# Side-chain swaps in a nanobody designed against a Gemmiger acyl carrier protein

The target was an acyl carrier protein from Gemmiger.

Target sequence: MQYNDLLEILAEQFDCEPDDLTEDTDLTEDLGADELDATELAWNVGEGIGREVPQEDMAACRTVGDVWRYICENTWHTAQGSF

Starting nanobody, numbered sequentially along the chain: EVQLVESGGGLVQPGGSLRLSCAASGRTSGIYQLGWFRQAPGKGRELVASIYRDSDFSYYPDSVEGRFTISRDNAKRMVYLQMNSLRAEDTAVYYCAALVELSPGTYTIYWGQGTQVTVSS

In silico complex, binder last:
Amino acid sequence: MQYNDLLEILAEQFDCEPDDLTEDTDLTEDLGADELDATELAWNVGEGIGREVPQEDMAACRTVGDVWRYICENTWHTAQGSF
Amino acid sequence: EVQLVESGGGLVQPGGSLRLSCAASGRTSGIYQLGWFRQAPGKGRELVASIYRDSDFSYYPDSVEGRFTISRDNAKRMVYLQMNSLRAEDTAVYYCAALVELSPGTYTIYWGQGTQVTVSS
């Protein structure tokens, strides 16, 4: 899953343009995310990285950058063999 | 298959610096991310830096942010970890790792043999 894939997911979910999003964009204050949005985002991110993502993990992300850092770290966890 | 060989580990005093190197060979076209992990005695492996193969986006946990810098040279198939302001708690075996995408949403990790870093006065 690439960074632009995340931007496309967010743009579709929040009805905006990918070009309007930055790492500092706040999911709640800038995009109006609620608990249902965290659930939908967790499902879409989980599809992208091949691993179930708990809603609470997405709900803990404040910004687009936080979601992307979560994706980067957790993609390593989806690989065969724990570390 | 990806083969990874680390070098550059050693003994250093607190506040010192080391640069680790990792040479990648084999089927490197599928590499999605490159990273450095560490494992202290009696602990699990901890991701300390990662970088995308095709961009400069990088990740660091808080424990090393501002002190460690990952970089790569794709032409030479090298990845590096610059470690500054080293502390005793940075003492560990450091592993180079390659995260390979086998198919969409399916990944595997190739590991190097590890290189020892010891921070001691």
């Amino acid at each position: 899953m690439q960074y632009n894939d995340l931007l496309e997911i967010l743009a579709e979910q929040f009805d905006c343009e990918p070009d309007d999003l930055t790492e500092d964009t706040d999911l709640t204050e800038d995009l109006g995310a609620d608990e249902l949005d965290a659930t939908e985002l967790a499902w879409n991110v989980g599809e992208g990285i091949g691993r179930e993502v708990p809603q609470e993990d997405m709900a803990a992300c404040r910004t687009v950058g936080d979601v992307w850092r979560y994706i980067c770290e957790n993609t390593w966890h989806t690989a065969q063999g724990s570390f | 298959e990806v083969q990874l060989v680390e070098s550059g580990g050693g003994l250093v005093q607190p506040g010192g610096s080391l640069r680790l190197s990792c040479a990648a060979s084999g089927r490197t076209s599928g590499i999605y991310q490159l990273g450095w992990f560490r494992q202290a005695p009696g602990k699990g492996r901890e991701l300390v830096a990662s970088i995308y193969r095709d961009s400069d986006f990088s990740y660091y946990p808080d424990s090393v942010e501002g002190r460690f810098t990952i970089s790569r040279d794709n032409a030479k198939r090298m990845v590096y970890l610059q470690m500054n302001s080293l502390r005793a708690e940075d003492t560990a075996v450091y592993y180079c790792a390659a995260l390979v995408e086998l198919s969409p949403g399916t990944y595997t990790i190739y590991w190097g043999q590890g290189t020892q870093v010891t921070v001691s006065s």

Every structure, and every gain, loss or lack of change in binding, was computed rather than measured.

## Variant 1

Y32K + Y59N + G105K left predicted binding about the same. The nanobody shifted: Lys32 in CDR1 formed a salt bridge with target Glu73, whereas Tyr32 had hydrogen-bonded to the target's Met1 backbone. Asn59 in CDR2 lost the tyrosine's bond to Glu73, and Lys105 in CDR3 reached target Tyr3 and Glu23. Gains and losses apparently balanced, and the starting sequence remained the working design.

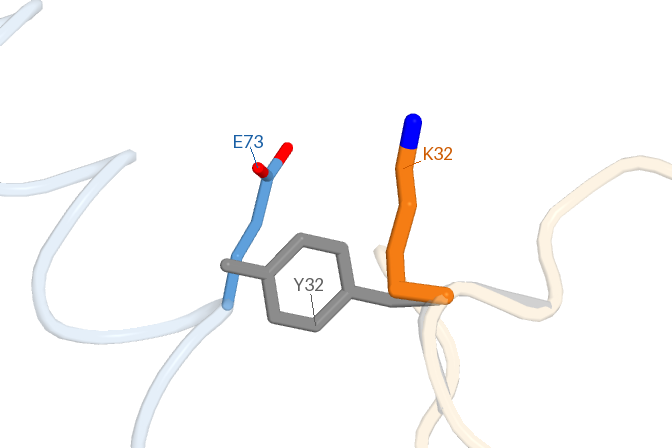
Y32K beside target Glu73, with the old binder laid onto the new pose (old side chain gray, new orange, target blue). In every panel, a dashed line is a polar contact in that particular model; the discussion ignores those that don't recur across predictions.

## Variant 2

With Q33M + T108I, the modelled interaction was essentially unchanged. In CDR1, Met33 traded the glutamine's hydrogen bond to target Trp76 for broader packing against Cys72, Thr75 and Trp76, plausibly an even exchange. CDR3 residue 108 only grazed target Ala79 in either form. Neither swap was kept.

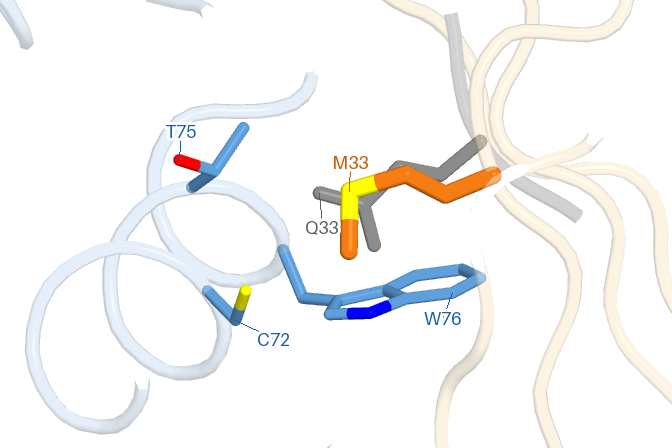
Q33M with target Cys72, Thr75 and Trp76.

## Variant 3

Y32F + A98E + L99V was predicted to diminish binding and was dropped. No reliable pose emerged, so any explanation is tentative. Phe32 lacked the hydroxyl for bonding to target Met1, Val99 shortened a side chain that had rested on target Thr75 and Trp76, and Glu98 introduced a charge near that tryptophan.

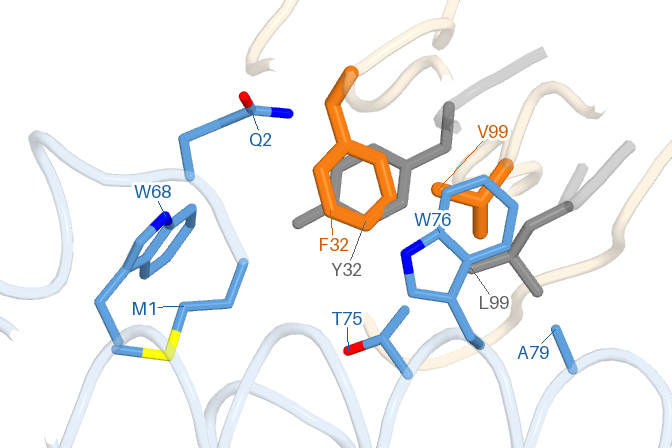
Y32F and L99V with target Met1, Gln2, Thr75 and Trp76.

## Variant 4

Y32Q + R53Y + F57H was predicted to boost binding and became the working design. In CDR2, Phe57 had lain against target Glu23, Trp68 and Cys72. His57 met Tyr3 and hydrogen-bonded to Glu23, which a phenyl ring cannot do. Gln32 preserved the bond to target Met1, while residue 53 still had no stable contact. The histidine's new bond was a plausible contributor, although no swap was isolated.

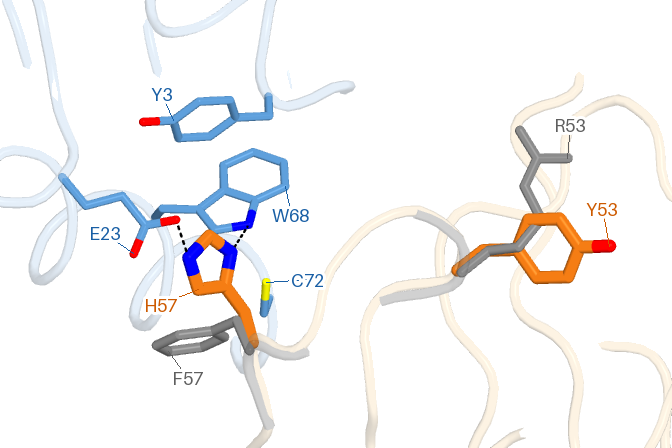
F57H and R53Y with target Tyr3, Glu23, Trp68 and Cys72, the old binder laid onto the new pose.

## Variant 5

After G35N + Y52P + Y107H, predicted binding was stronger, and all three swaps were carried forward. Pro52 in CDR2 sat against target Tyr3 and Trp68, while His107 in CDR3 reached target Ile49 and kept a backbone bond with Gln80. Both tyrosines had bonded to the target's Met1 backbone, which binder Gln33 now engaged after leaving Trp76. Asn35 made no lasting contact. Smaller side chains may have let the loops settle around the target's N-terminus.

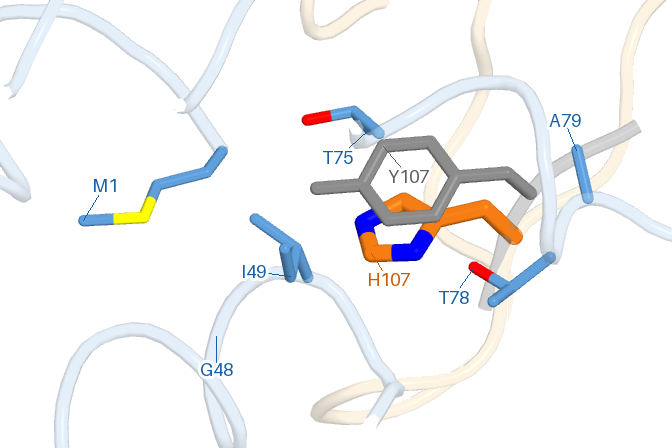
Y107H with target Met1, Ile49, Thr75 and Ala79.

## Variant 6

The modelled interaction got stronger with Q33M + T108V, and both swaps were retained. Met33 gave up the glutamine's bond to target Met1 and lay against Trp68 and Cys72, a nonpolar surface suited to its flexible thioether. Val108 still touched target Gln80, without the threonine's hydrogen bond. Q33M had been part of a neutral pair in variant 2, so its altered surroundings or its partner swap may have mattered.

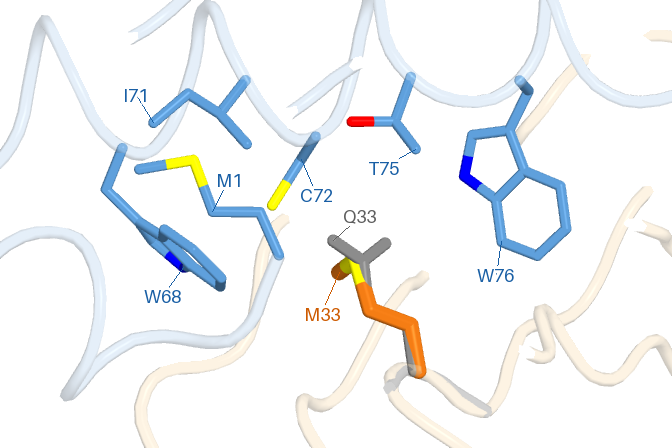
Q33M with target Met1, Trp68, Cys72 and Trp76.

## Variant 7

The L34Y + D54E variant was expected to be a stronger binder and became the working design. Residue 34 in CDR1 had no steady contact before or after. In CDR2, Glu54 kept a backbone bond to target Gln2 but lost the aspartate's bonds to Tyr3 and Asn4. These local changes did not explain the gain. New hydrogen bonds elsewhere might have, linking binder Gln32, Glu101 and Gly105 to target Gln2, Met1 and Glu47, respectively.

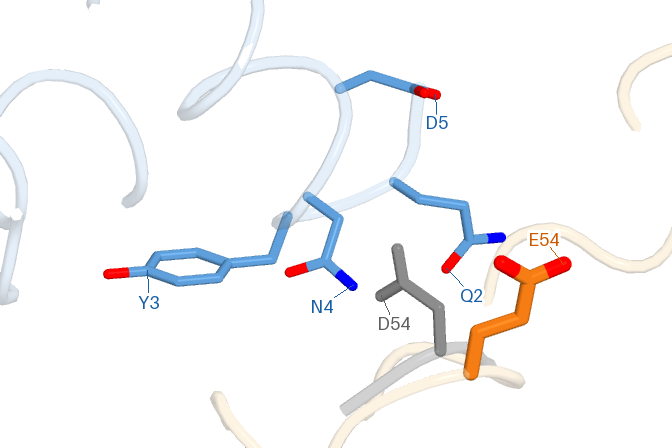
D54E with target Gln2, Tyr3, Asn4 and Asp5.

## Variant 8

With H57F + H107Y, predicted binding was far weaker, and both histidines stayed. The variant could not be placed confidently. Phe57 could not have kept the side-chain bond to target Glu23, and the larger Tyr107 may no longer have fitted beside target Ile49. Both were starting residues, suggesting that their value depended on their neighbours.

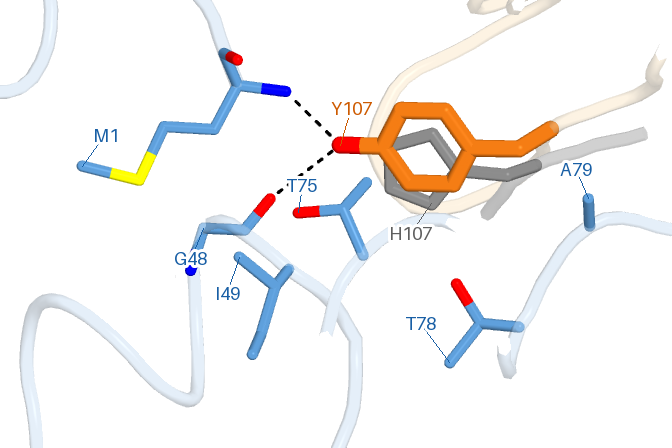
H107Y with target Ile49, Thr75 and Ala79.

## Variant 9

P52D + E54N + L99F + V108L was expected to give a weaker binder and was set aside. Asp52 and Asn54 added hydrogen bonds near the target's N-terminus, and Leu108 rested on target Gln80. However, residue 52 left target Trp68, and Phe99 lost the leucine's contact with target Trp76. Backbone bonds from binder His57 and Tyr60 also disappeared, and these losses perhaps outweighed the additions.

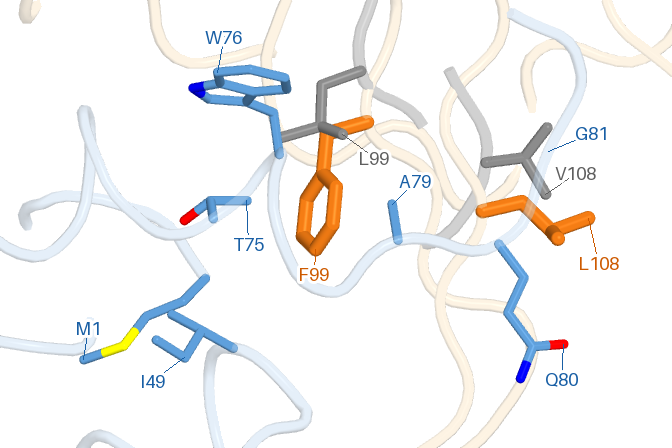
L99F and V108L with target Thr75, Trp76, Ala79 and Gln80.

## Variant 10

Q32Y + H57F was predicted to diminish binding sharply and was rejected. Its pose was too uncertain to supply contacts. Gln32 had held target Met1 and Gln2, and His57 had bonded to target Glu23 and Trp68. The swap shared with variant 8 cast suspicion on Phe57, without clearing Tyr32.

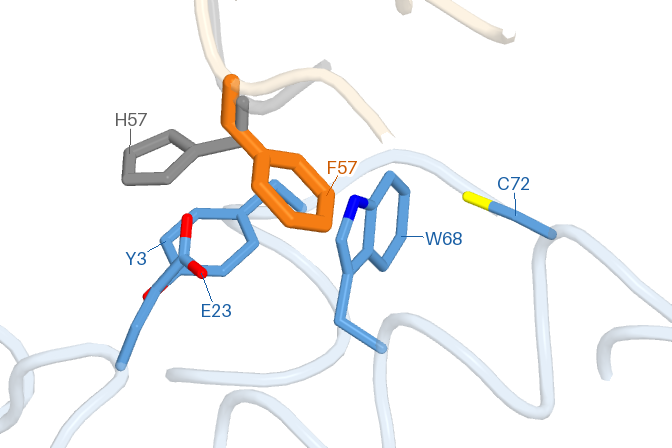
H57F with target Tyr3, Glu23 and Trp68, the variant laid onto the earlier pose.

## Variant 11

The modelled interaction got much weaker with P52Y + Y53N + E54Q + H57F, all in CDR2, and none was kept. The nanobody shifted, with Tyr52 meeting target Arg69, Cys72 and Glu73 instead of Trp68. Asn53 found no stable partner, Gln54 lost the backbone bond to target Gln2, and Phe57 only brushed target Glu23. The new helix contacts apparently could not replace those lost.

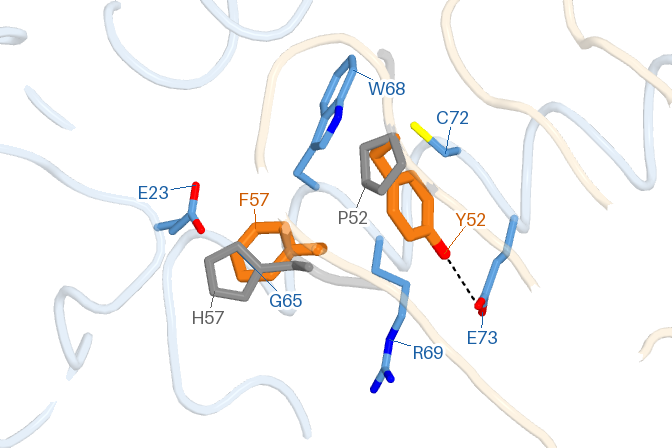
P52Y and H57F with target Glu23, Arg69, Cys72 and Glu73, the old binder laid onto the new pose.

## Variant 12

Y59E + L99Y + G105S made predicted binding far weaker and was discarded. No dependable pose was found. Tyr59 had covered target Arg69 and Cys72 and bonded to Glu73, which a glutamate might repel. Tyr99 added bulk near target Thr75, and Ser105 may have disturbed the glycine's backbone pairing with target Glu47 and Gly48.

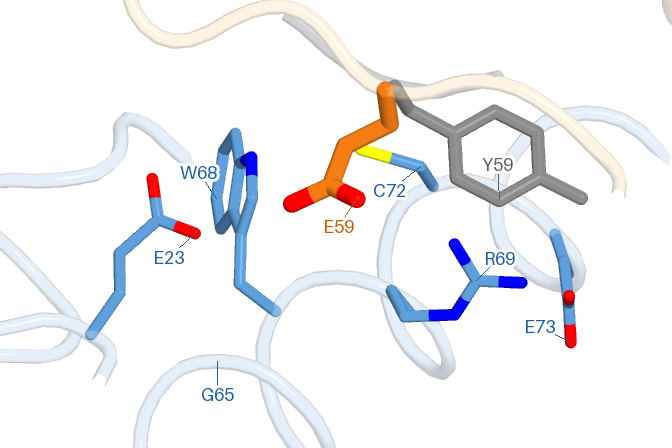
Y59E with target Arg69, Cys72 and Glu73, the variant laid onto the earlier pose.

## Variant 13

The E101W + V108Y variant was expected to be a much weaker binder and was not adopted. In CDR3, Trp101 lost the glutamate's bond to target Met1 and found no replacement, while Tyr108 lay against target Gln80 and Gly81. Framework Tyr60 and Asp62 both released target Arg69, suggesting that the bulky rings disturbed the fit at a distance.

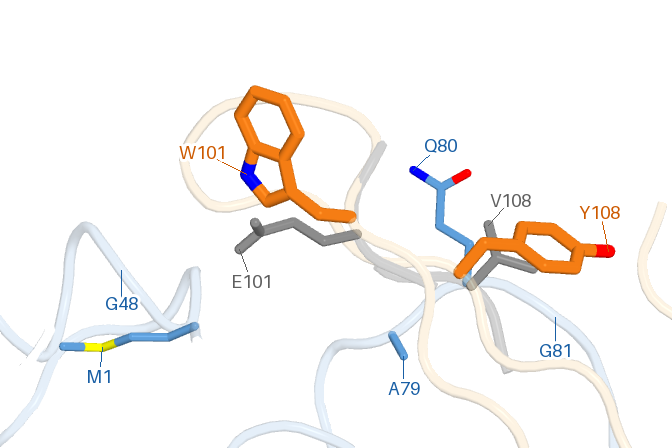
V108Y and E101W with target Met1, Gln80 and Gly81.

## Variant 14

Q32Y + H57L + H107Y was predicted to diminish binding greatly, so the working design stood. Both tyrosines hydrogen-bonded to the target's Met1 backbone. Leu57 touched target Tyr3 and Trp68 but lost the histidine's bonds to Glu23 and Trp68. This again suggested that nonpolar packing alone was insufficient at position 57.

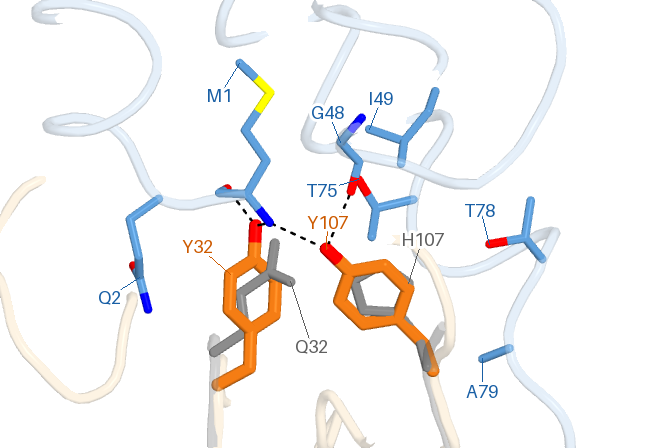
H107Y and Q32Y with target Met1, Gln2, Gly48 and Ile49.

## Variant 15

Predicted binding was stronger with G30D + I31V + S55N + S58T, which entered the working design. Asp30 and Val31 in CDR1 made no stable contact, while Asn55 and Thr58 in CDR2 merely skimmed target Tyr3 and Trp68. The benefit was probably indirect: binder Met33 gained packing against target Cys72, and binder His107 bonded to target Met1. Other contacts were lost, however, leaving the cause unclear.

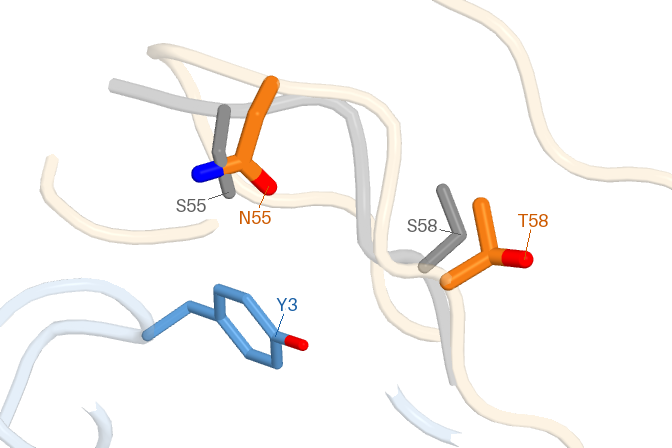
S55N and S58T with target Tyr3.

## Variant 16

With H57W + Y59K + H107T + I109H, the modelled interaction got far weaker, and the swaps were dropped. The binding geometry was unresolved. The CDR2 swaps replaced the side chains bonded to target Glu23 and Glu73, while those in CDR3 replaced residues lying against target Ala79. Any of them could have contributed.

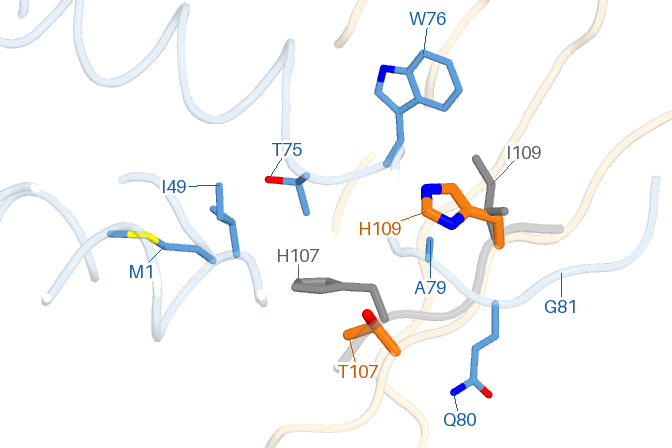
H107T and I109H with target Ile49, Ala79 and Gln80, the variant laid onto the earlier pose.

## Variant 17

Y59M + L99R + G105S was expected to give a far weaker binder and was not retained. As in variant 12, changing these positions left no trustworthy pose. Met59 lacked the hydroxyl for bonding to target Glu73, and Arg99 put a charge where leucine had touched target Thr75. The shared G105S swap could also have explained both results.

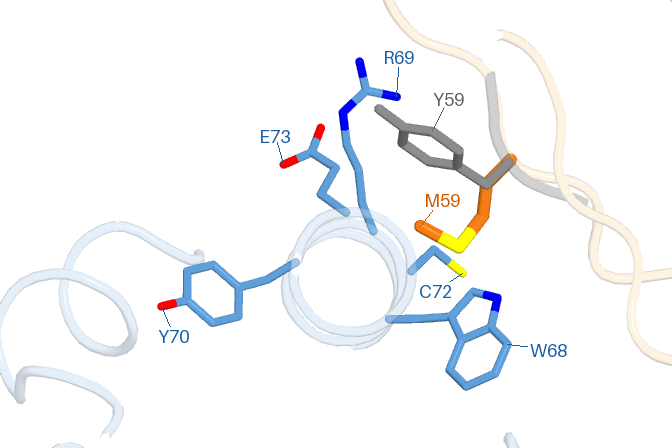
Y59M with target Arg69, Cys72 and Glu73, the variant laid onto the earlier pose.

## The final design and the target's preferences

Variant 15 was the best overall, with predicted binding far stronger than at the start and a confidently modelled interface. It combined the swaps of variants 4, 5, 6, 7 and 15.

Final sequence: EVQLVESGGGLVQPGGSLRLSCAASGRTSDVQMYNWFRQAPGKGRELVASIPYENDHTYYPDSVEGRFTISRDNAKRMVYLQMNSLRAEDTAVYYCAALVELSPGTHVIYWGQGTQVTVSS

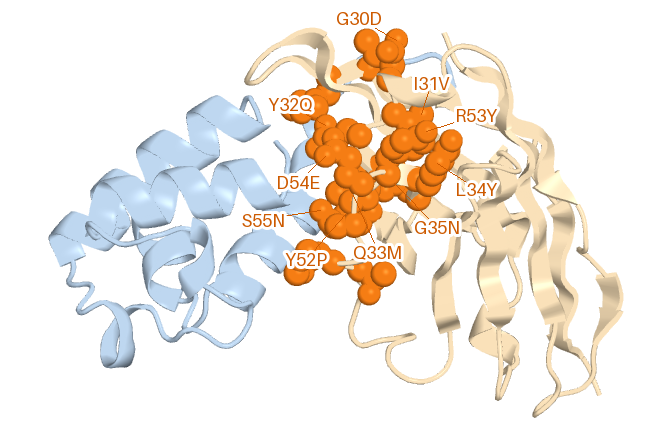
The final complex, with the target pale blue, the binder pale orange and side chains that differ from the start as orange spheres.

The predictions favored hydrogen-bonding rings in CDR2, with His57 facing target Glu23 and Tyr59 facing target Glu73. They favored polar side chains (Gln32, Glu101 and His107) around the target's Met1 backbone, and moderately sized nonpolar ones (Met33 and Leu99) against its Trp68, Cys72 and Thr75. Backbone pairing held CDR3, joining Gly105 to target Glu47 and Gly48, and His107 and Ile109 to target Gln80. The unchanged framework covered target Trp76 with Phe37 and Leu47, met target Phe83 with Arg45, Tyr95 and Trp111, and paired Asp62 with target Arg69.

The predictions disfavored variants that replaced His57 or Leu99, put large aromatics at 101 and 108, or altered Tyr59 and Gly105 in the later designs. Because swaps always came in groups, each single-position preference remains an inference.